Target: an XRE family transcriptional regulator from Macrococcus, possibly just one domain.

Target sequence: MKKERYVKLRVALEERGIKHKEVADLIDVTVGTFSQKINRNKSNFTIDEAAAIAKHLNVTIDELFSD

Starting nanobody, numbered sequentially like the target: QVQLVESGGGSVQAGGSLRLSCAASGNTNSIAVMGWFRQAPGKEREGVAALRVVRGRTYYADSVKGRFTVSLDNAKNTVYLQMNSLKPEDTALYYCAARRAGYSGNPLDPSSYNYWGQGTQVTVSA

Predicted structure:
Amino acid sequence: MKKERYVKLRVALEERGIKHKEVADLIDVTVGTFSQKINRNKSNFTIDEAAAIAKHLNVTIDELFSD
Amino acid sequence: QVQLVESGGGSVQAGGSLRLSCAASGNTNSIAVMGWFRQAPGKEREGVAALRVVRGRTYYADSVKGRFTVSLDNAKNTVYLQMNSLKPEDTALYYCAARRAGYSGNPLDPSSYNYWGQGTQVTVSA
Repeated sequence: MKKERYVKLRVALEERGIKHKEVADLIDVTVGTFSQKINRNKSNFTIDEAAAIAKHLNVTIDELFSD
Repeated sequence: QVQLVESGGGSVQAGGSLRLSCAASGNTNSIAVMGWFRQAPGKEREGVAALRVVRGRTYYADSVKGRFTVSLDNAKNTVYLQMNSLKPEDTALYYCAARRAGYSGNPLDPSSYNYWGQGTQVTVSA
């Protein structure tokens, strides 16, 4: 089964002018690790990480991480 | 705009304990690190303890390791500093500070922090 990238998160960051580095720092991971997570490349966000990102952007988790 | 309000300072004899609190309010969603700093008269402000908000990783100055514990209550946006086995050398004005996401640098380096509280005095008598 192919796992979908987090397109909604990527678009939300681009629309707000927020760099991936800023979000990586927020959740205490490297930029490389963040790239793996947002692309679903053998990696994913934890629930706590997803909640922190949604809170940072002032949206719900569903708006960023749901299909 | 983030507002930080410290409390819990006071006077105590050597060997005693105090618990400092720092309540954060305002636009706290972008805060990645919370820290405690101190400044004694005639000395530079120095890092004491810090905590990363999301992952909970902690940092301590060597002089306080094993004696001080930093913790966070996310529901209240409040960071605490439990100070045990206090020494006269711990006497200082203690500051709470917050750092936004996207900055780099040592979490105990005061120059990396965006928001500061007014400070609370801790006095430890021999």

All structures and outcomes here are computed rather than measured, so real binding may differ.

## Variant 1: P107D, S112N

Problem: How would predicted binding shift if the binder took on P107D and S112N?

Solution: It would probably strengthen, making this the running best. Neither CDR3 position steadily touches the target, before or after. Elsewhere, binder R99 gains a salt bridge to target D25, while binder R55 loses its hydrogen bond to the target's I27 backbone. The benefit may be indirect, and neither swap can be credited alone.

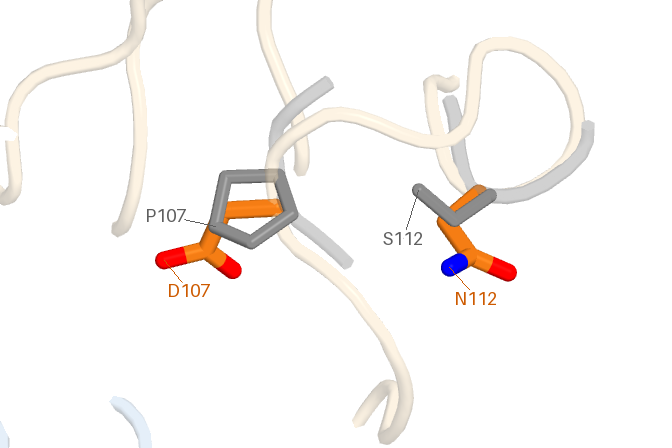
P107D and S112N, with old side chains gray and new ones orange; target residues, blue in close-ups, are too distant to appear. Here and below, any dashes link polar atoms that lie close in one sampled model; the discussion ignores those that don't recur across predictions.

## Variant 2: S30E, R57N

Problem: Would you expect S30E with R57N to destabilise the complex?

Solution: Yes, it is likely much less stable, and no reliable pose emerges. In the running best, S30 in CDR1 hydrogen-bonds to target H56, and R57 in CDR2 forms a salt bridge with target D28. Adding negative charge while removing positive charge plausibly suits this acidic surface poorly.

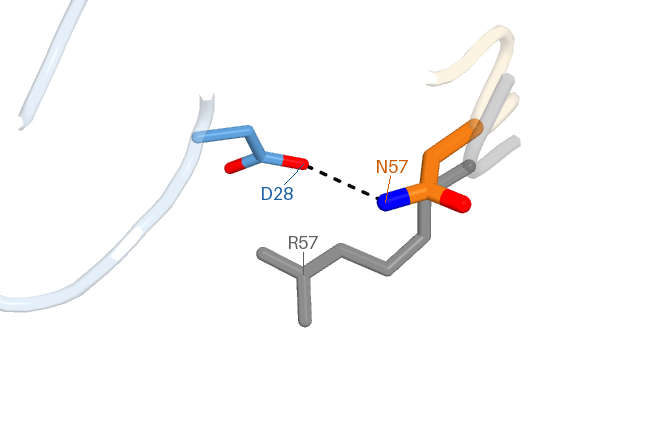
R57N beside target D28.

## Variant 3: R52V

Problem: Is complex formation favoured or disfavoured by R52V?

Solution: Strongly disfavoured, the prediction says, with no dependable placement of the binder. R52 in CDR2 forms salt bridges with target D25 and D28, hydrogen-bonds to the D25 backbone and rests against D28. Short, nonpolar valine cannot supply those polar links, suggesting that this arginine is an anchor.

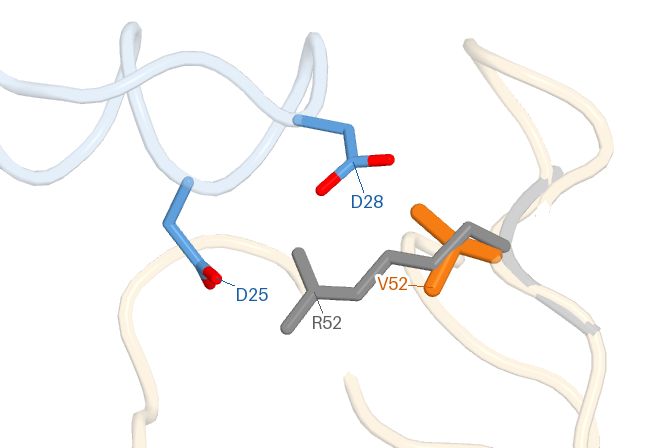
R52V near target D25 and D28, overlaid on the earlier pose.

## Variant 4: R55G

Problem: Is the R55G variant predicted to be a stronger binder?

Solution: Yes, and it becomes the running best. R55 in CDR2 lies against target D28, with a salt bridge and a hydrogen bond to its backbone. Glycine keeps no steady contact, and binder V54 also loses touch with target A52. These losses do not explain the gain. Perhaps R55 is redundant, since binder R52 and R57 already pair with D28.

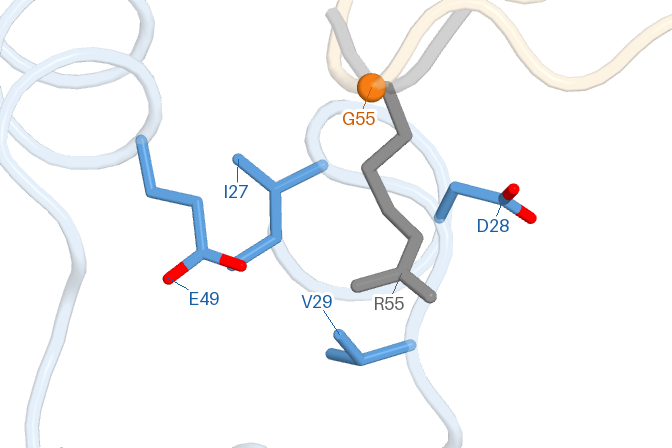
R55G with target I27, D28, V29 and E49.

## Variant 5: S30I, G102K

Problem: How would predicted binding shift with S30I and G102K?

Solution: It would likely weaken sharply, leaving the pose uncertain. Isoleucine lacks the hydroxyl that binder S30 offers target H56. G102 in CDR3 hydrogen-bonds through its backbone to target D25, an approach that may leave no room for lysine, despite its complementary charge. Either swap could be responsible.

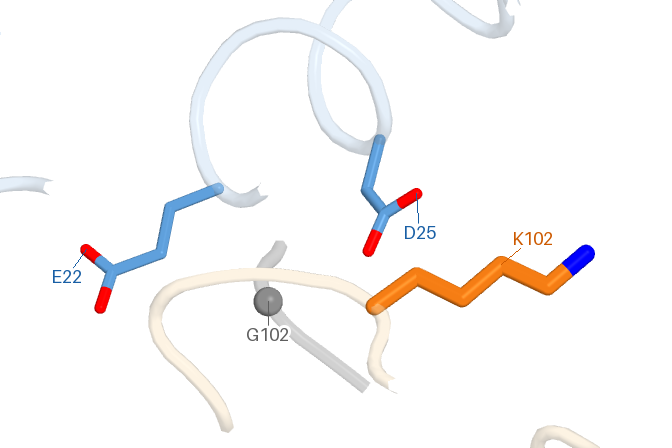
G102K near target E22 and D25.

## Variant 6: I31V, Y103G

Problem: Would you expect I31V with Y103G to destabilise the complex?

Solution: No, it is likely stabilised, and both swaps join the running best. Position 31 in CDR1 only grazes target L26 with either side chain. Position 103 in CDR3 keeps its backbone hydrogen bond to target D25, which evidently needs no tyrosine ring. The unchanged contacts leave the gain unexplained.

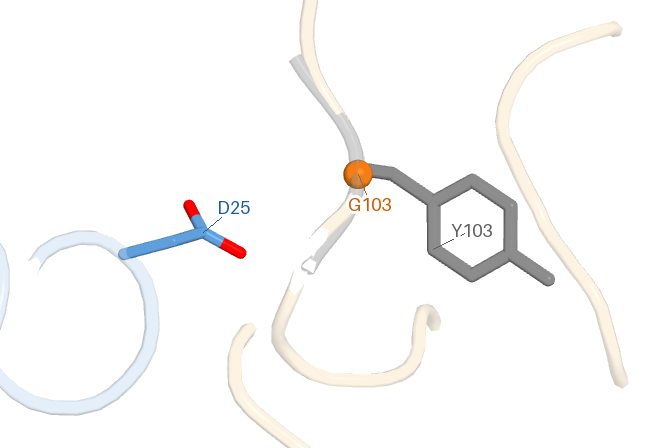
Y103G beside target D25.

## Variant 7: R57Q

Problem: Is complex formation favoured or disfavoured by R57Q?

Solution: It is predicted to be heavily disfavoured, and no convincing pose remains. Glutamine can hydrogen-bond, but it lacks the charge for binder R57's salt bridge to target D28. This lone swap suggests that polarity is not enough here.

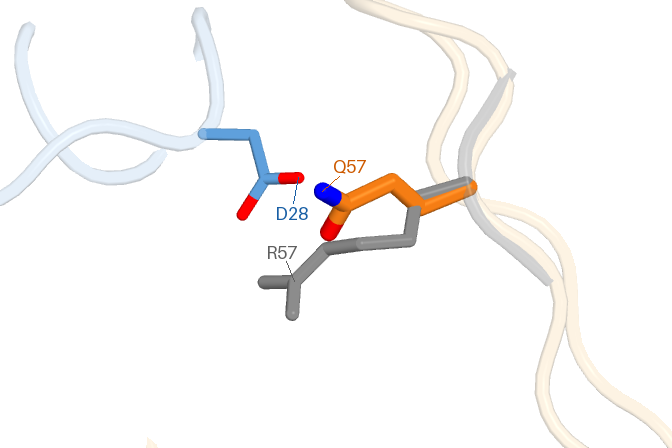
R57Q near target D28, overlaid on the earlier pose.

## Variant 8: A101F, G102K

Problem: Is the variant with A101F and G102K a stronger binder?

Solution: No, it is predicted to be far weaker, with no trustworthy pose. In CDR3, A101 nestles against target L26 while the G102 backbone bonds to target D25. Large side chains could crowd this close approach to the target's helix, though their separate effects are unknown.

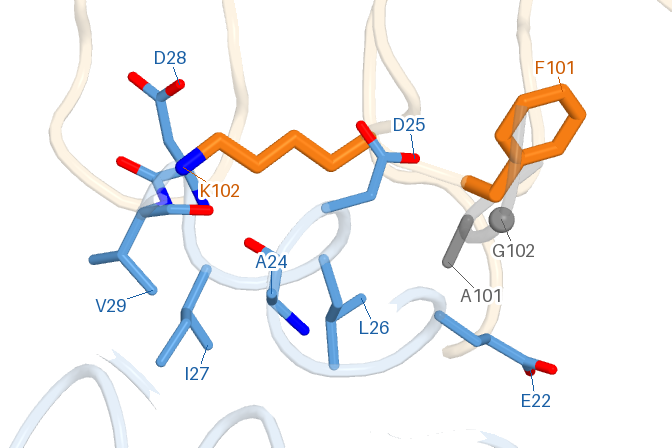
A101F and G102K near target E22, D25 and L26, overlaid on the earlier pose.

## Variant 9: S30N, R52Q

Problem: How would predicted binding shift with S30N and R52Q?

Solution: It would probably fall steeply, and the binder cannot be placed reliably. By now binder S30 only brushes target H56, whereas R52 still bridges target D25 and D28. Losing that charge is the likelier cause, in keeping with R52V, but S30N may contribute.

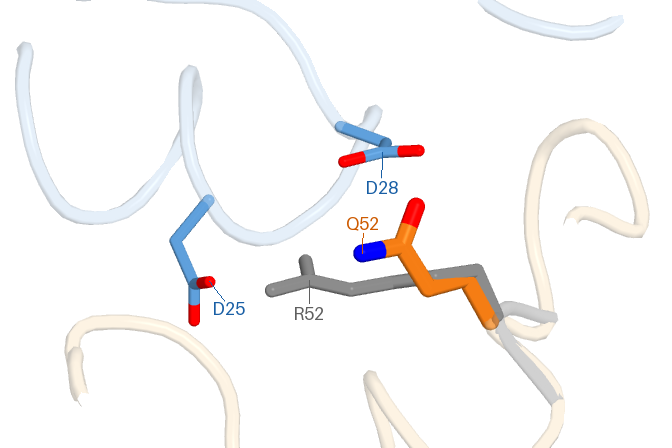
R52Q near target D25 and D28, overlaid on the earlier pose.

## Variant 10: R52K, A101Y

Problem: Would you expect R52K with A101Y to destabilise the complex?

Solution: Yes, likely severely, with no credible pose. Lysine keeps binder R52's charge but lacks the broad guanidinium group suited to engaging both target D25 and D28. Tyrosine may also overfill binder A101's place against target L26, so lysine alone cannot be blamed.

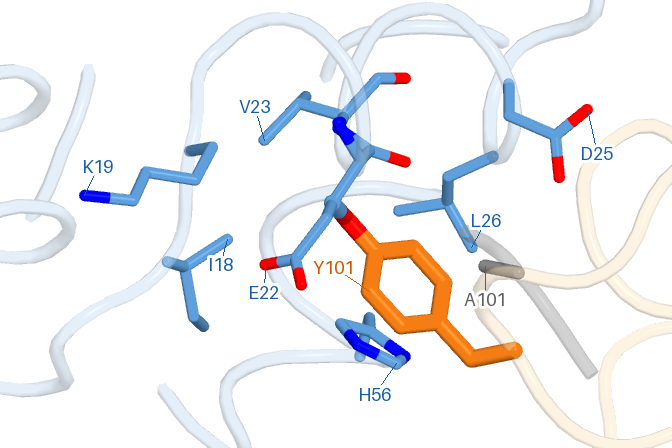
A101Y with nearby target residues, including E22, D25, L26 and H56.

## Variant 11: R57Y, G102R

Problem: Is complex formation favoured or disfavoured by R57Y with G102R?

Solution: The prediction strongly disfavours it and settles on no firm pose. Tyrosine cannot replace binder R57's salt bridge to target D28. An arginine at binder position 102 does not compensate, and may obstruct the backbone's approach to target D25.

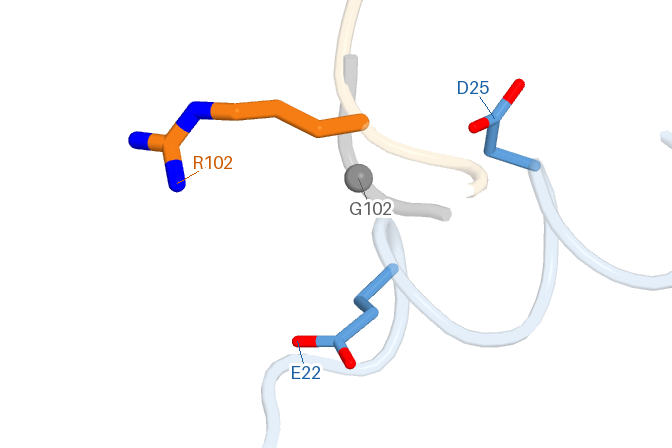
G102R near target E22 and D25, overlaid on the earlier pose.

## Variant 12: V54I, A101P

Problem: Is the variant with V54I and A101P a stronger binder?

Solution: No, it is predicted to be weaker. In CDR2, V54 rests on target I27 and E49, whereas isoleucine meets I27 and A52. Proline at binder position 101 keeps target L26 and adds E22 and H56, but binder G103 loses its backbone hydrogen bond to target D25. Rigid proline may reshape CDR3 at a cost that outweighs the extra packing, though V54I could also matter.

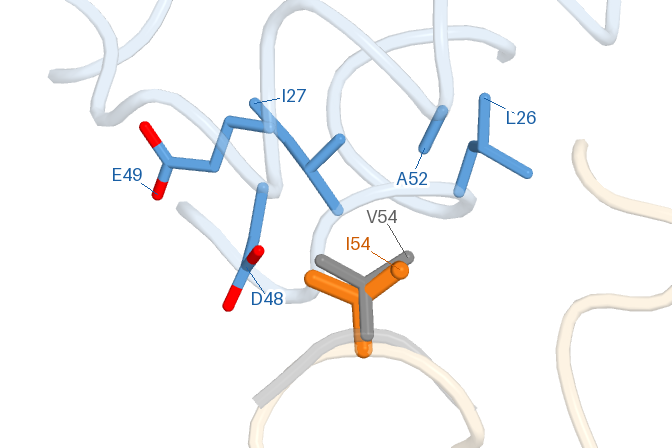
V54I with target L26, I27, D48, E49 and A52.

## Variant 13: R52K, V54P

Problem: How would predicted binding shift with R52K and V54P?

Solution: It would likely weaken greatly, without a well-defined pose. Lysine may again fail to reproduce binder R52's network with target D25 and D28. Proline could also bend CDR2 where V54 meets target I27 and E49. The two effects cannot be separated.

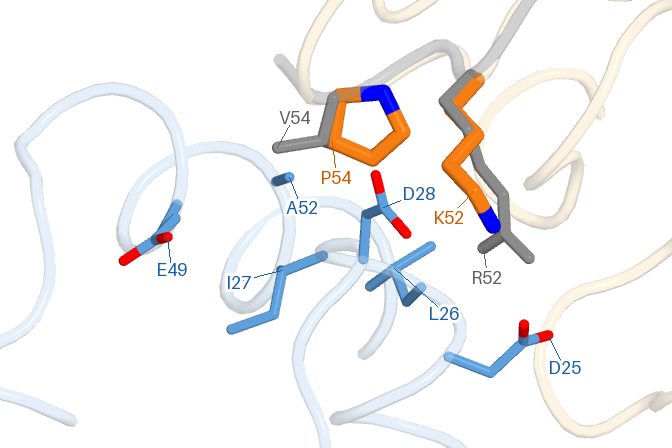
R52K and V54P near target D25, I27, D28 and E49, overlaid on the earlier pose.

## Variant 14: G102L

Problem: Would you expect G102L to destabilise the complex?

Solution: Yes, it is likely far less stable, and the pose becomes unreliable. This swap isolates binder G102, whose backbone bonds to target D25. Leucine has the same backbone groups, so the trouble probably lies in its bulk or in the loss of glycine's flexibility.

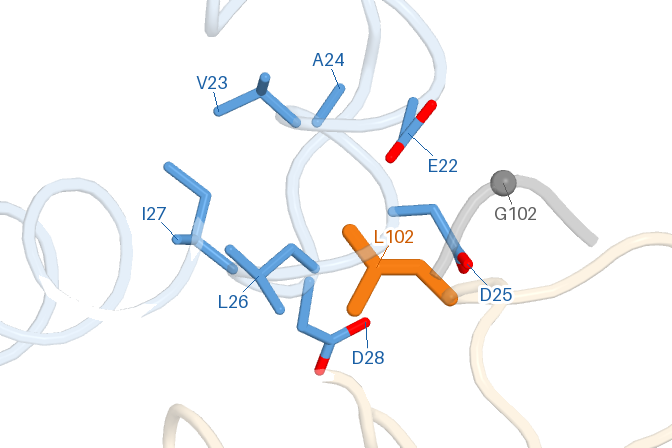
G102L near target E22 through D28, overlaid on the earlier pose.

## Variant 15: N29Q, R57H

Problem: Is complex formation favoured or disfavoured by N29Q with R57H?

Solution: It is expected to be strongly disfavoured, with no clear pose. N29 in CDR1 lies against target K55 and hydrogen-bonds to its backbone, a fit that longer glutamine may spoil. Histidine, short and mostly neutral, is a poor substitute for binder R57 at target D28. Given R57Q, losing that arginine might suffice.

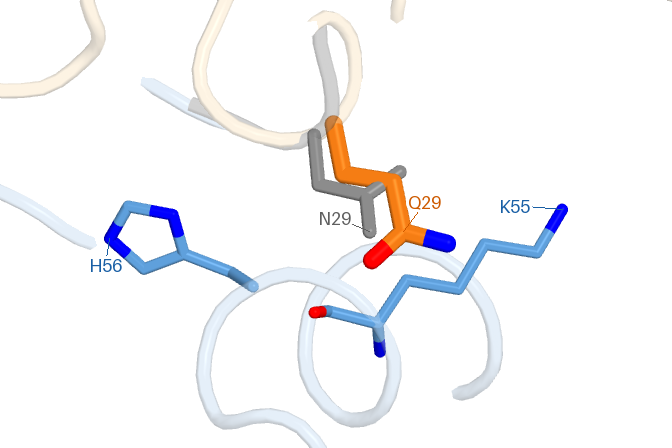
N29Q near target K55 and H56, overlaid on the earlier pose.

## Variant 16: G102N

Problem: Is the G102N variant a stronger binder?

Solution: No, it is predicted to be much weaker, and the binder shifts position. Binder G102's backbone bond to target D25 disappears, asparagine finds no steady contact, and binder V54 loses target E49. Even a modest polar side chain seems unwelcome here.

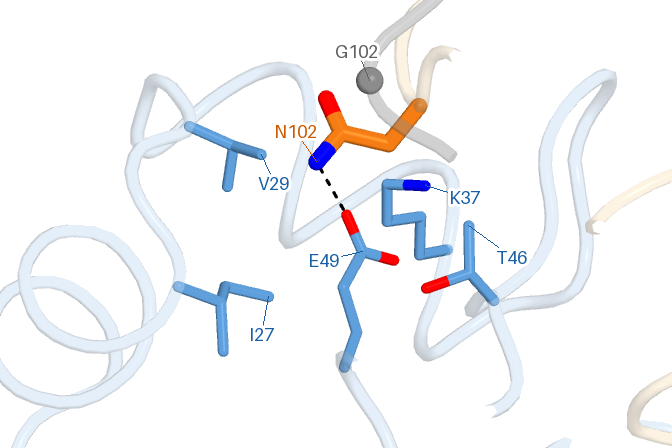
G102N with target I27, V29, K37, T46 and E49, the old binder overlaid on the new pose.

## What this target wants

The overall best is variant 6, carrying I31V, R55G, Y103G, P107D and S112N. Its predicted binding is far better than the starting design's, with moderate confidence in the interface.

Final sequence: QVQLVESGGGSVQAGGSLRLSCAASGNTNSVAVMGWFRQAPGKEREGVAALRVVGGRTYYADSVKGRFTVSLDNAKNTVYLQMNSLKPEDTALYYCAARRAGGSGNDLDPSNYNYWGQGTQVTVSA

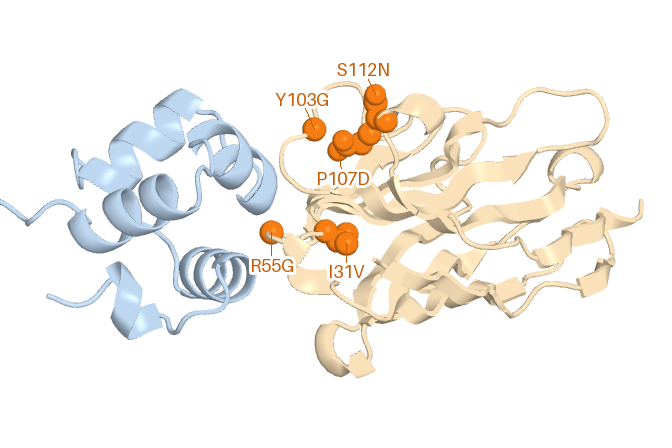
The final complex, with the target pale blue, the binder pale orange and changed side chains as orange spheres.

The predictions favour a binder built around the target's acidic D25 and D28. Binder R52 bridges both, R57 pairs with D28, and R99 pairs with D25. Replacing R52 or R57 is costly in every case tried, yet R55 is better as glycine, so not every salt bridge helps.

In CDR3, they favour glycine at 102, whose backbone joins that of G103 in bonding to target D25. The remaining contacts come from compact binder residues: A101 on target L26, V54 on target I27 and E49, and N29 on target K55. These three are changed only in paired swaps, so their preferences are less certain.

Above all, the predictions argue against giving up R52 or R57 and against adding a side chain at binder position 102. More tentatively, they discourage aromatic rings at 101 and proline at 54 or 101.